Interviewer: The target is a DUF4158 domain-containing protein from Nostocales, possibly just one domain of it.

Target sequence: MFTRTELELLTLAQLKILCNRYGLRSTGRSAYKDNYITTLMAFPLLAIQQMENNKGLRIPSFANYENLSATLDEMNEPTTEQIALIRISMEGRRMQIPQRYQQEKLLHRYHAKNHLEQVITLLGMQ

Starting minibinder: MSEREKIYEEALERLIDAKRDLDEALANERQMKEFGEYDSDEERQLKKLHALVRKIIFALLSEEQ

Predicted structure:
Amino acid sequence: MFTRTELELLTLAQLKILCNRYGLRSTGRSAYKDNYITTLMAFPLLAIQQMENNKGLRIPSFANYENLSATLDEMNEPTTEQIALIRISMEGRRMQIPQRYQQEKLLHRYHAKNHLEQVITLLGMQ
Amino acid sequence: MSEREKIYEEALERLIDAKRDLDEALANERQMKEFGEYDSDEERQLKKLHALVRKIIFALLSEEQ
Repeated sequence: MFTRTELELLTLAQLKILCNRYGLRSTGRSAYKDNYITTLMAFPLLAIQQMENNKGLRIPSFANYENLSATLDEMNEPTTEQIALIRISMEGRRMQIPQRYQQEKLLHRYHAKNHLEQVITLLGMQ
Repeated sequence: MSEREKIYEEALERLIDAKRDLDEALANERQMKEFGEYDSDEERQLKKLHALVRKIIFALLSEEQ
């Protein structure tokens, strides 16, 4: 994950590019470097906290597990912070243990949902 | 091969990929148990999704025969 030290070496323009790479928007006024640094440091833990609170990309309850389409709808969509964590994870960056296991959980949900959504498209299941 | 067979084969590949993702998720849950972050409801629900994916794989393979 990003450290404050490495982010403080970047220009405002470089920080804006980095946030855009992960689909993140700064908090507060966009003219201040610290708002971008805060966003880039916070998103991994926010993504995990959202997952632990059953927000964004979820594990389904299986009330209708024989219907694949309904199961995937119940999984919902990832939050902005979850998308950012997924993207940086696909680049190979990892959190420290034990948070790494929560990061990996999010990744597996994302990949499984994506593959199963392609099955629905291919087979015309709704 | 026919267009129908191509569609079924691609769907089977995606199902096998999803099953692999769920196998890795279950392995990850076992590792989390060692660090006290185990969630038994998560593992149970992962096993249900894994079972659903296996049922669909079996159904597709039976139709190809």

All structures and binding changes here are computed by a model, not measured.

What happens with histidine in place of the binder's Arg14?

Designer: The modelled interaction gets stronger. Arg14, in the first helix, lies against the target's His115 and Gln118. Histidine keeps both neighbours and adds a hydrogen bond to His115, which plausibly explains the gain, although the binder's Leu49 loses touch with the target's Phe62. This variant becomes the parent sequence.

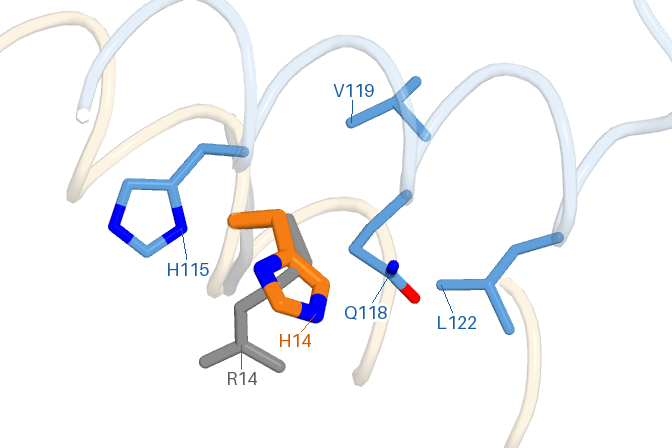
Histidine in place of Arg14 near His115 and Gln118, with the old side chain gray, the new one orange and target residues blue. Only one of the repeated predictions is pictured each time, with dashes for its possible hydrogen bonds; the discussion ignores those that don't recur across predictions.

Interviewer: And tyrosine in place of Glu42, in the second helix?

Designer: That brings a large predicted loss. Glu42 touches the target's Lys105 and forms a salt bridge with its Arg109. With tyrosine, the model cannot place the binder reliably. A bulky, neutral ring is probably a poor substitute for an acid beside these positive charges. Glutamate stays.

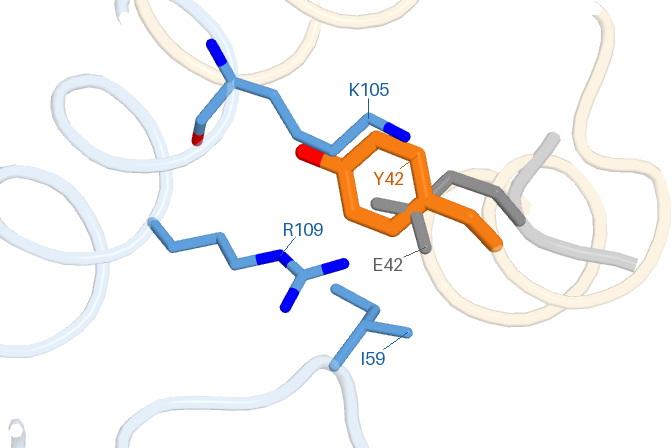
Tyrosine in place of Glu42, overlaid on the parent's pose, with the target's Ile59, Lys105 and Arg109.

Interviewer: What about alanine in place of Leu60?

Designer: The prediction is essentially unchanged. Leu60, late in the second helix, meets the target's Leu123, whereas alanine makes no consistent contact. That hydrophobic contact seems dispensable, but with nothing gained the parent keeps leucine.

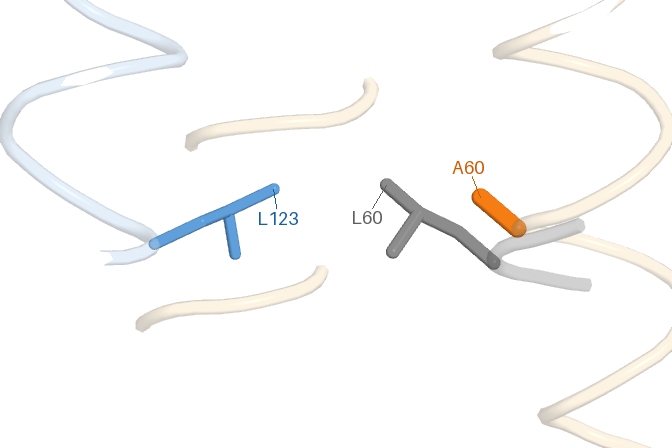
Alanine in place of Leu60, with the target's Leu123.

Interviewer: Suppose we combine valine in place of Ile7, serine in place of Asp17, tyrosine in place of Phe35 and alanine in place of Leu52.

Designer: This variant is predicted to bind better. In the first helix, Val7 still meets the target's Leu122, Ser17 its His115, and Tyr35 its Ile97, Pro98 and Tyr101. In the second, Ala52 stays beside the target's Tyr65 but trades Leu68 for Ala63. Such similar contacts don't explain the gain, and no single mutation can take the credit. All four enter the parent sequence.

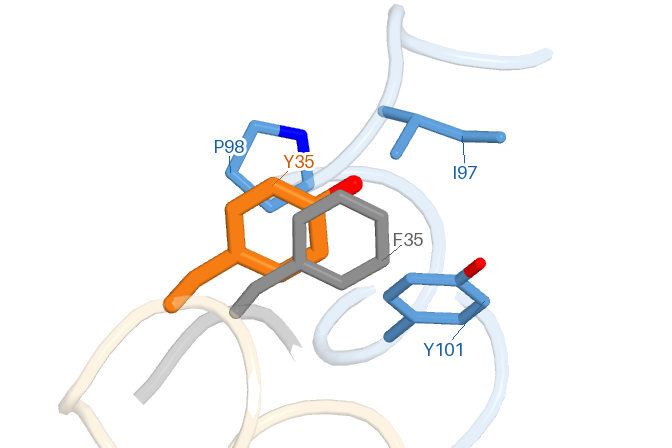
Tyrosine in place of Phe35, with the target's Ile97, Pro98 and Tyr101.

Interviewer: How does tyrosine in place of Glu42 fare in this new parent?

Designer: The modelled interface deteriorates sharply again. Here Glu42 makes salt bridges with both Lys105 and Arg109 of the target, and tyrosine leaves the binder without a trustworthy placement. The same result in two backgrounds supports the idea that this spot suits a negative charge. The mutation is dropped.

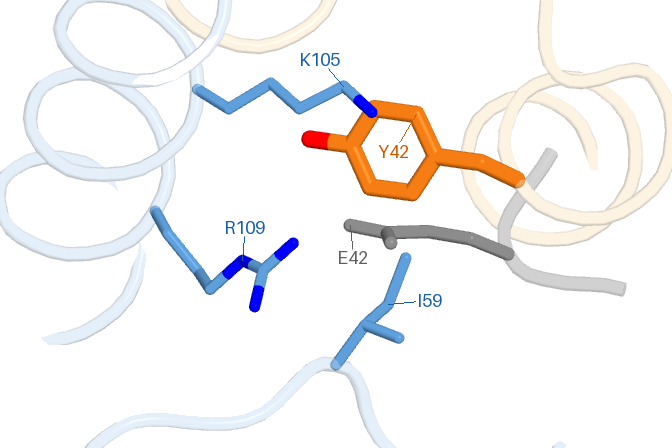
Tyrosine in place of Glu42, with the target's Ile59, Lys105 and Arg109.

Interviewer: What does valine in place of Glu24 do?

Designer: It makes no real difference to predicted binding. Either side chain rests against the target's His108 from the first helix, so that contact apparently needs no charge. The parent retains Glu24.

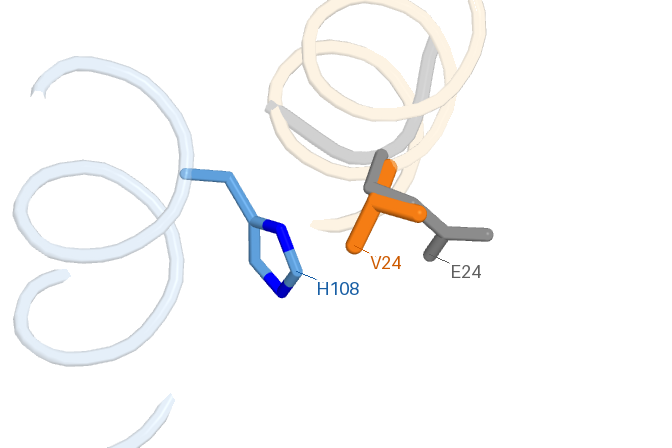
Valine in place of Glu24, with the target's His108.

Interviewer: And isoleucine in place of Leu15?

Designer: The modelled interaction gets much weaker. Both residues touch the target's Val119, so the contacts don't account for it. Isoleucine branches closer to the backbone and favors helices less than leucine does, so it may fit poorly here in the first helix. Leucine stays.

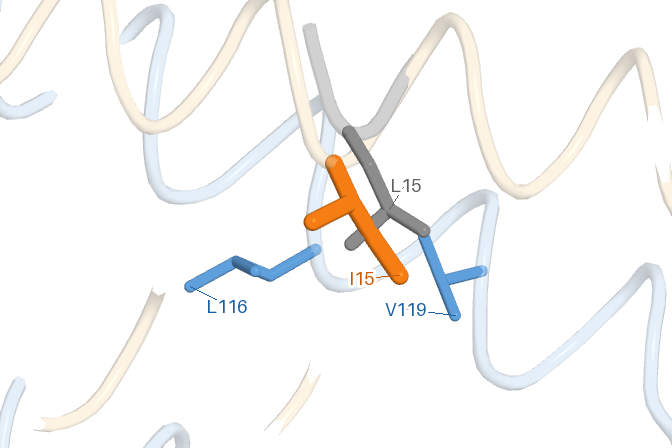
Isoleucine in place of Leu15, with the target's Leu116 and Val119.

Interviewer: What about glutamine in place of Glu37, in the loop between the helices?

Designer: Predicted binding stays about level. Glu37 sits near a like charge, the target's Glu52. Glutamine removes that pairing and touches the target's Pro98. Any repulsion there is presumably minor, and the mutation is not kept.

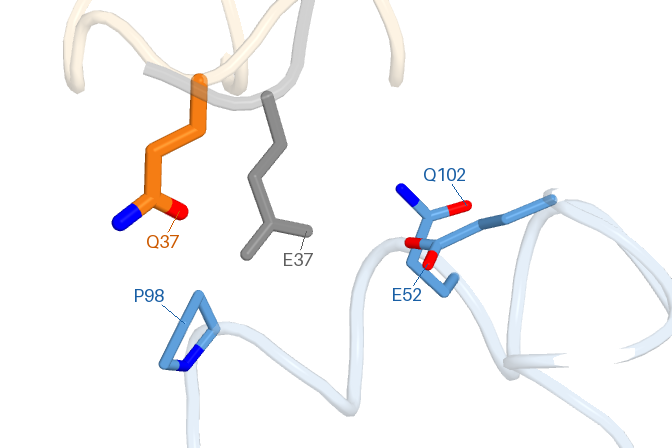
Glutamine in place of Glu37, with the target's Glu52, Pro98 and Gln102.

Interviewer: How about tryptophan in place of Leu49?

Designer: The variant is predicted to bind worse. Leu49, in the second helix, nestles against the target's Pro60, Ala63 and Met75. Tryptophan keeps Met75, reaches Thr71, Glu74 and Arg109, and hydrogen-bonds to Glu74. But the binder shifts: its Tyr8 and Ala11 leave the target's Leu123, and its Gln45 swaps the target's Ile59 for a hydrogen bond to Glu74. The large ring seems to win local contacts at the expense of the overall fit, so Leu49 remains.

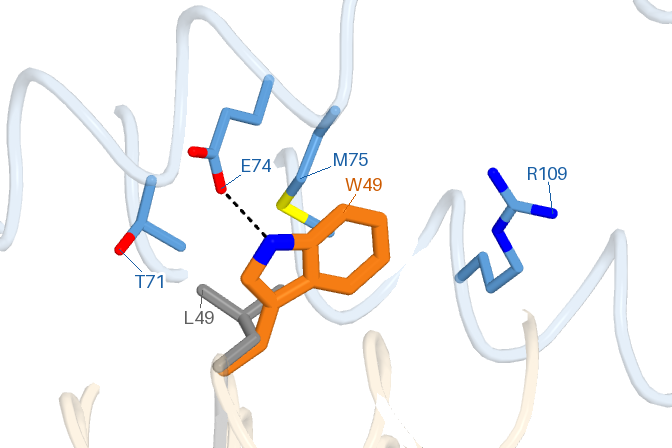
Tryptophan in place of Leu49, with the parent overlaid on the variant's pose beside the target's Thr71, Glu74, Met75 and Arg109.

Interviewer: And valine in place of Glu10?

Designer: There is no appreciable predicted change. Both side chains reach the target's Leu122 from the first helix. Glutamate's nonpolar stem may serve as well as valine does, and it stays in the parent.

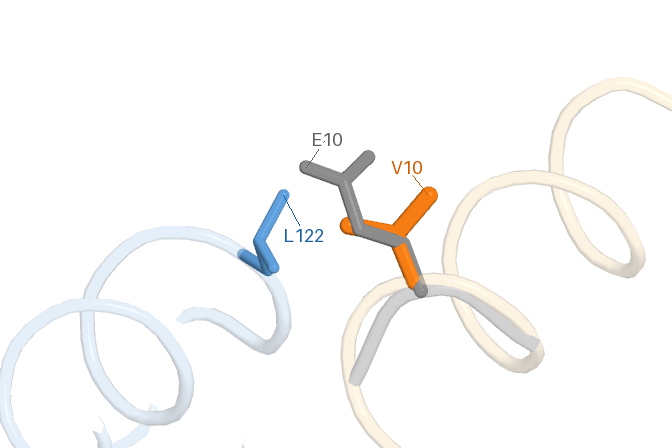
Valine in place of Glu10, with the target's Leu122.

Interviewer: Take isoleucine in place of Ala11, lysine in place of Leu15, glutamine in place of Glu29 and phenylalanine in place of Leu49, all together.

Designer: The predicted loss is large. In the parent, Ala11 fits against the target's Leu122 and Leu123, Leu15 against its Val119, and Leu49 against its Pro60, Ala63 and Met75, while Glu29 forms a salt bridge with its Lys105. The variant has no dependable binding arrangement. Added bulk, a charge facing valine and the missing salt bridge could each contribute, but they can't be separated. None is kept.

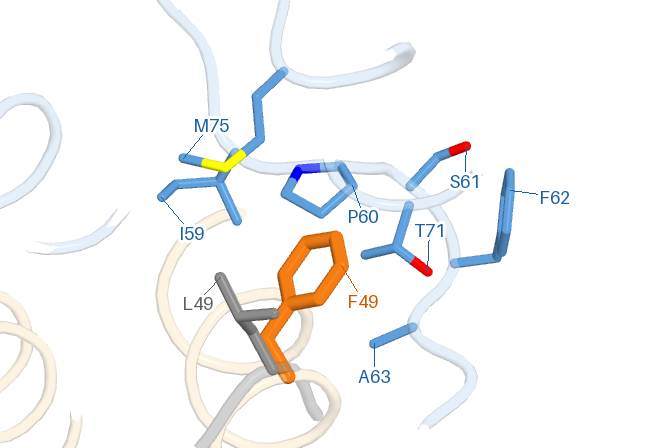
Phenylalanine in place of Leu49, overlaid on the parent's pose, with target residues including Pro60, Ala63 and Met75.

Interviewer: What happens with leucine in place of Asn28?

Designer: The modelled interface improves. Asn28, in the first helix, touches the target's Tyr101, whereas leucine lies along its Glu104 and Lys105. Those residues have charged tips but nonpolar stems, which leucine may cover well, and it also favors a helix more than asparagine does. Elsewhere, the binder's Glu42 picks up the target's Ile59, and its Asp21 leaves the target's His111. Leu28 joins the parent sequence.

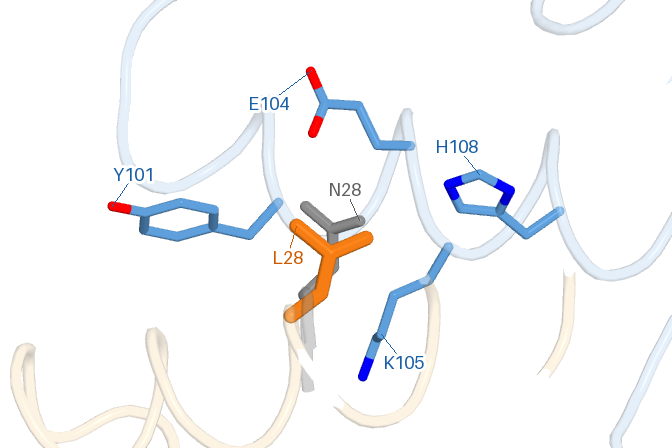
Leucine in place of Asn28, with the target's Tyr101, Glu104, Lys105 and His108.

Interviewer: And serine in place of Met32?

Designer: That variant is predicted to bind much worse. Met32, late in the first helix, spans the target's Tyr101 and Lys105. Serine hydrogen-bonds to Lys105 but loses Tyr101. The binder's Glu42 also loses its salt bridge to Lys105, though its Glu29 gains one to the target's Arg109. The new polar contacts apparently cannot replace the nonpolar coverage, so Met32 stays.

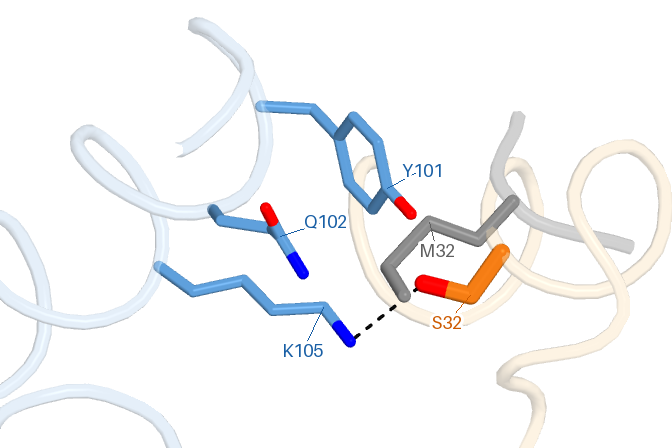
Serine in place of Met32, with the target's Tyr101, Gln102 and Lys105.

Interviewer: What about methionine in place of Glu24?

Designer: The modelled interaction holds steady. Methionine meets the target's His108 just as glutamate and valine do, which suggests a tolerant position. The parent is unchanged.

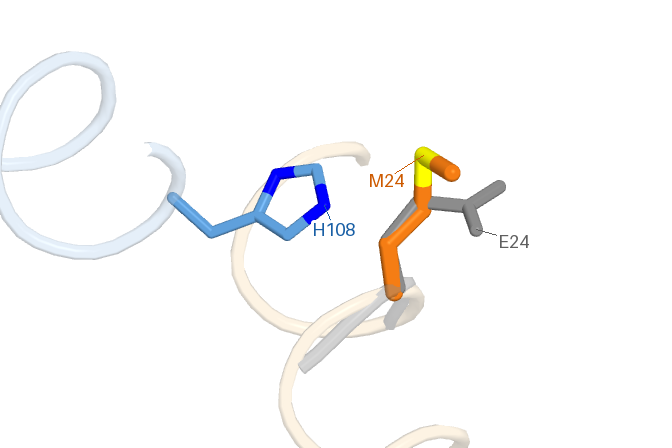
Methionine in place of Glu24, with the target's His108.

Interviewer: How does leucine in place of Met32 compare?

Designer: It comes out about even with the parent in the predictions. Leucine preserves the contacts with the target's Tyr101 and Lys105 and adds Gln102. Set beside serine, this suggests that a sizeable hydrophobic side chain matters more than methionine specifically. Without a gain, it isn't adopted.

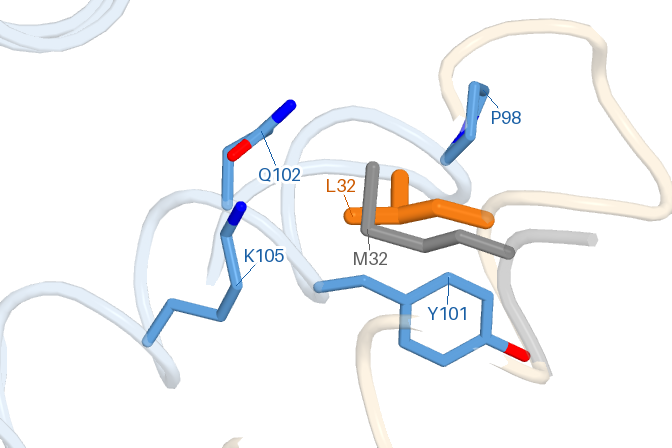
Leucine in place of Met32, with the target's Pro98, Tyr101, Gln102 and Lys105.

Interviewer: Consider leucine in place of Ala11, isoleucine in place of Leu28, aspartate in place of Glu42 and tyrosine in place of Lys55.

Designer: Together they weaken the modelled interaction greatly. Leu11 adds the target's Val119, and Ile28 adds its Tyr101. Asp42 keeps both salt bridges but no longer reaches the target's Ile59. Tyr55 gives up lysine's contact with the target's Tyr65, and the binder's Ile56 and Leu60 lose Tyr65 and Leu123 respectively. The end of the second helix may be loosening, but no one mutation can be blamed. All are discarded.

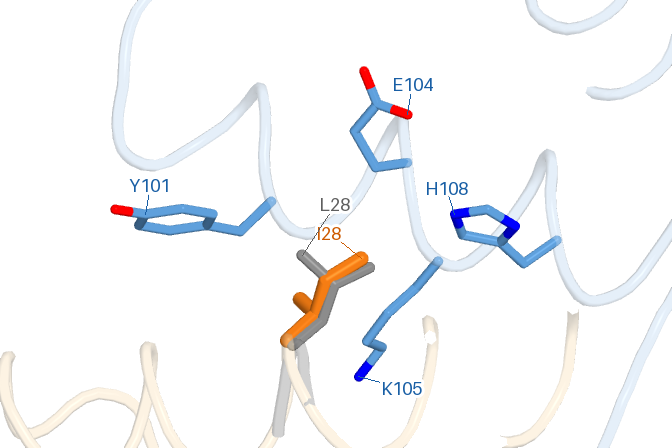
Isoleucine in place of Leu28, with the target's Tyr101, Glu104, Lys105 and His108.

Interviewer: And glycine in place of Leu46?

Designer: A large predicted loss follows. Leu46 rests on Ile59 in a target loop, which glycine only grazes. Glycine also tends to destabilize helices, so both the lost hydrophobic contact and a floppier second helix could contribute. Leucine is retained.

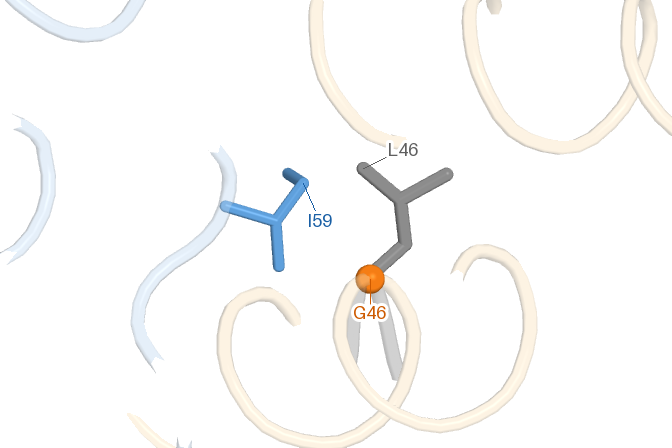
Glycine in place of Leu46, with the target's Ile59.

Interviewer: Which design comes out best overall?

Designer: The parent sequence carrying Val7, His14, Ser17, Leu28, Tyr35 and Ala52. It is predicted to bind far better than the starting design, and its modelled interface is confident.

Final sequence: MSEREKVYEEALEHLISAKRDLDEALALERQMKEYGEYDSDEERQLKKLHAAVRKIIFALLSEEQ

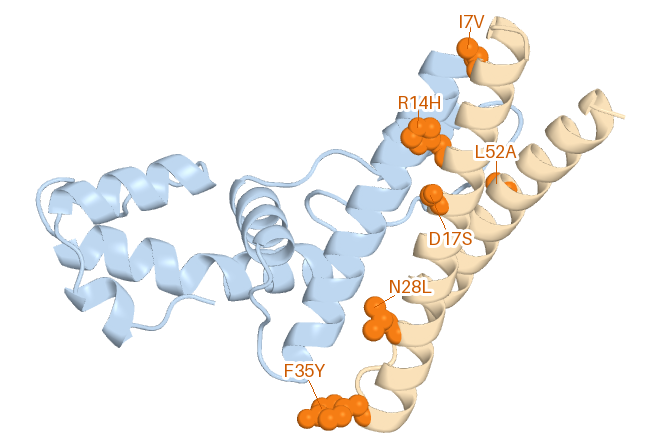
The final complex, with the target pale blue, the binder pale orange and side chains that differ from the start as orange spheres.

Interviewer: So what does this target want from a binder?

Designer: The predictions favor a first helix that follows the target from Tyr101 to Leu123. That means histidine at binder position 14 to hydrogen-bond with the target's His115, leucine at 15 against its Val119, leucine at 28 along its Glu104 and Lys105, and methionine or leucine at 32 over its Tyr101. On the second helix, they favor glutamate at 42, facing the target's Lys105 and Arg109, and leucines at 46 and 49 against the target loop from Ile59 to Ala63. Binder positions 10, 24, 37 and 60 tolerate the mutations tried, while Val7, Ser17, Tyr35 and Ala52 are supported only as a group.

The predictions argue against tyrosine at 42, tryptophan at 49, serine at 32, glycine at 46 and even the conservative isoleucine at 15. Enlarging Ala11 is also suspect, though it appears only in combinations. Above all, they disfavor a new hydrogen bond or extra contact that costs the binder its existing fit.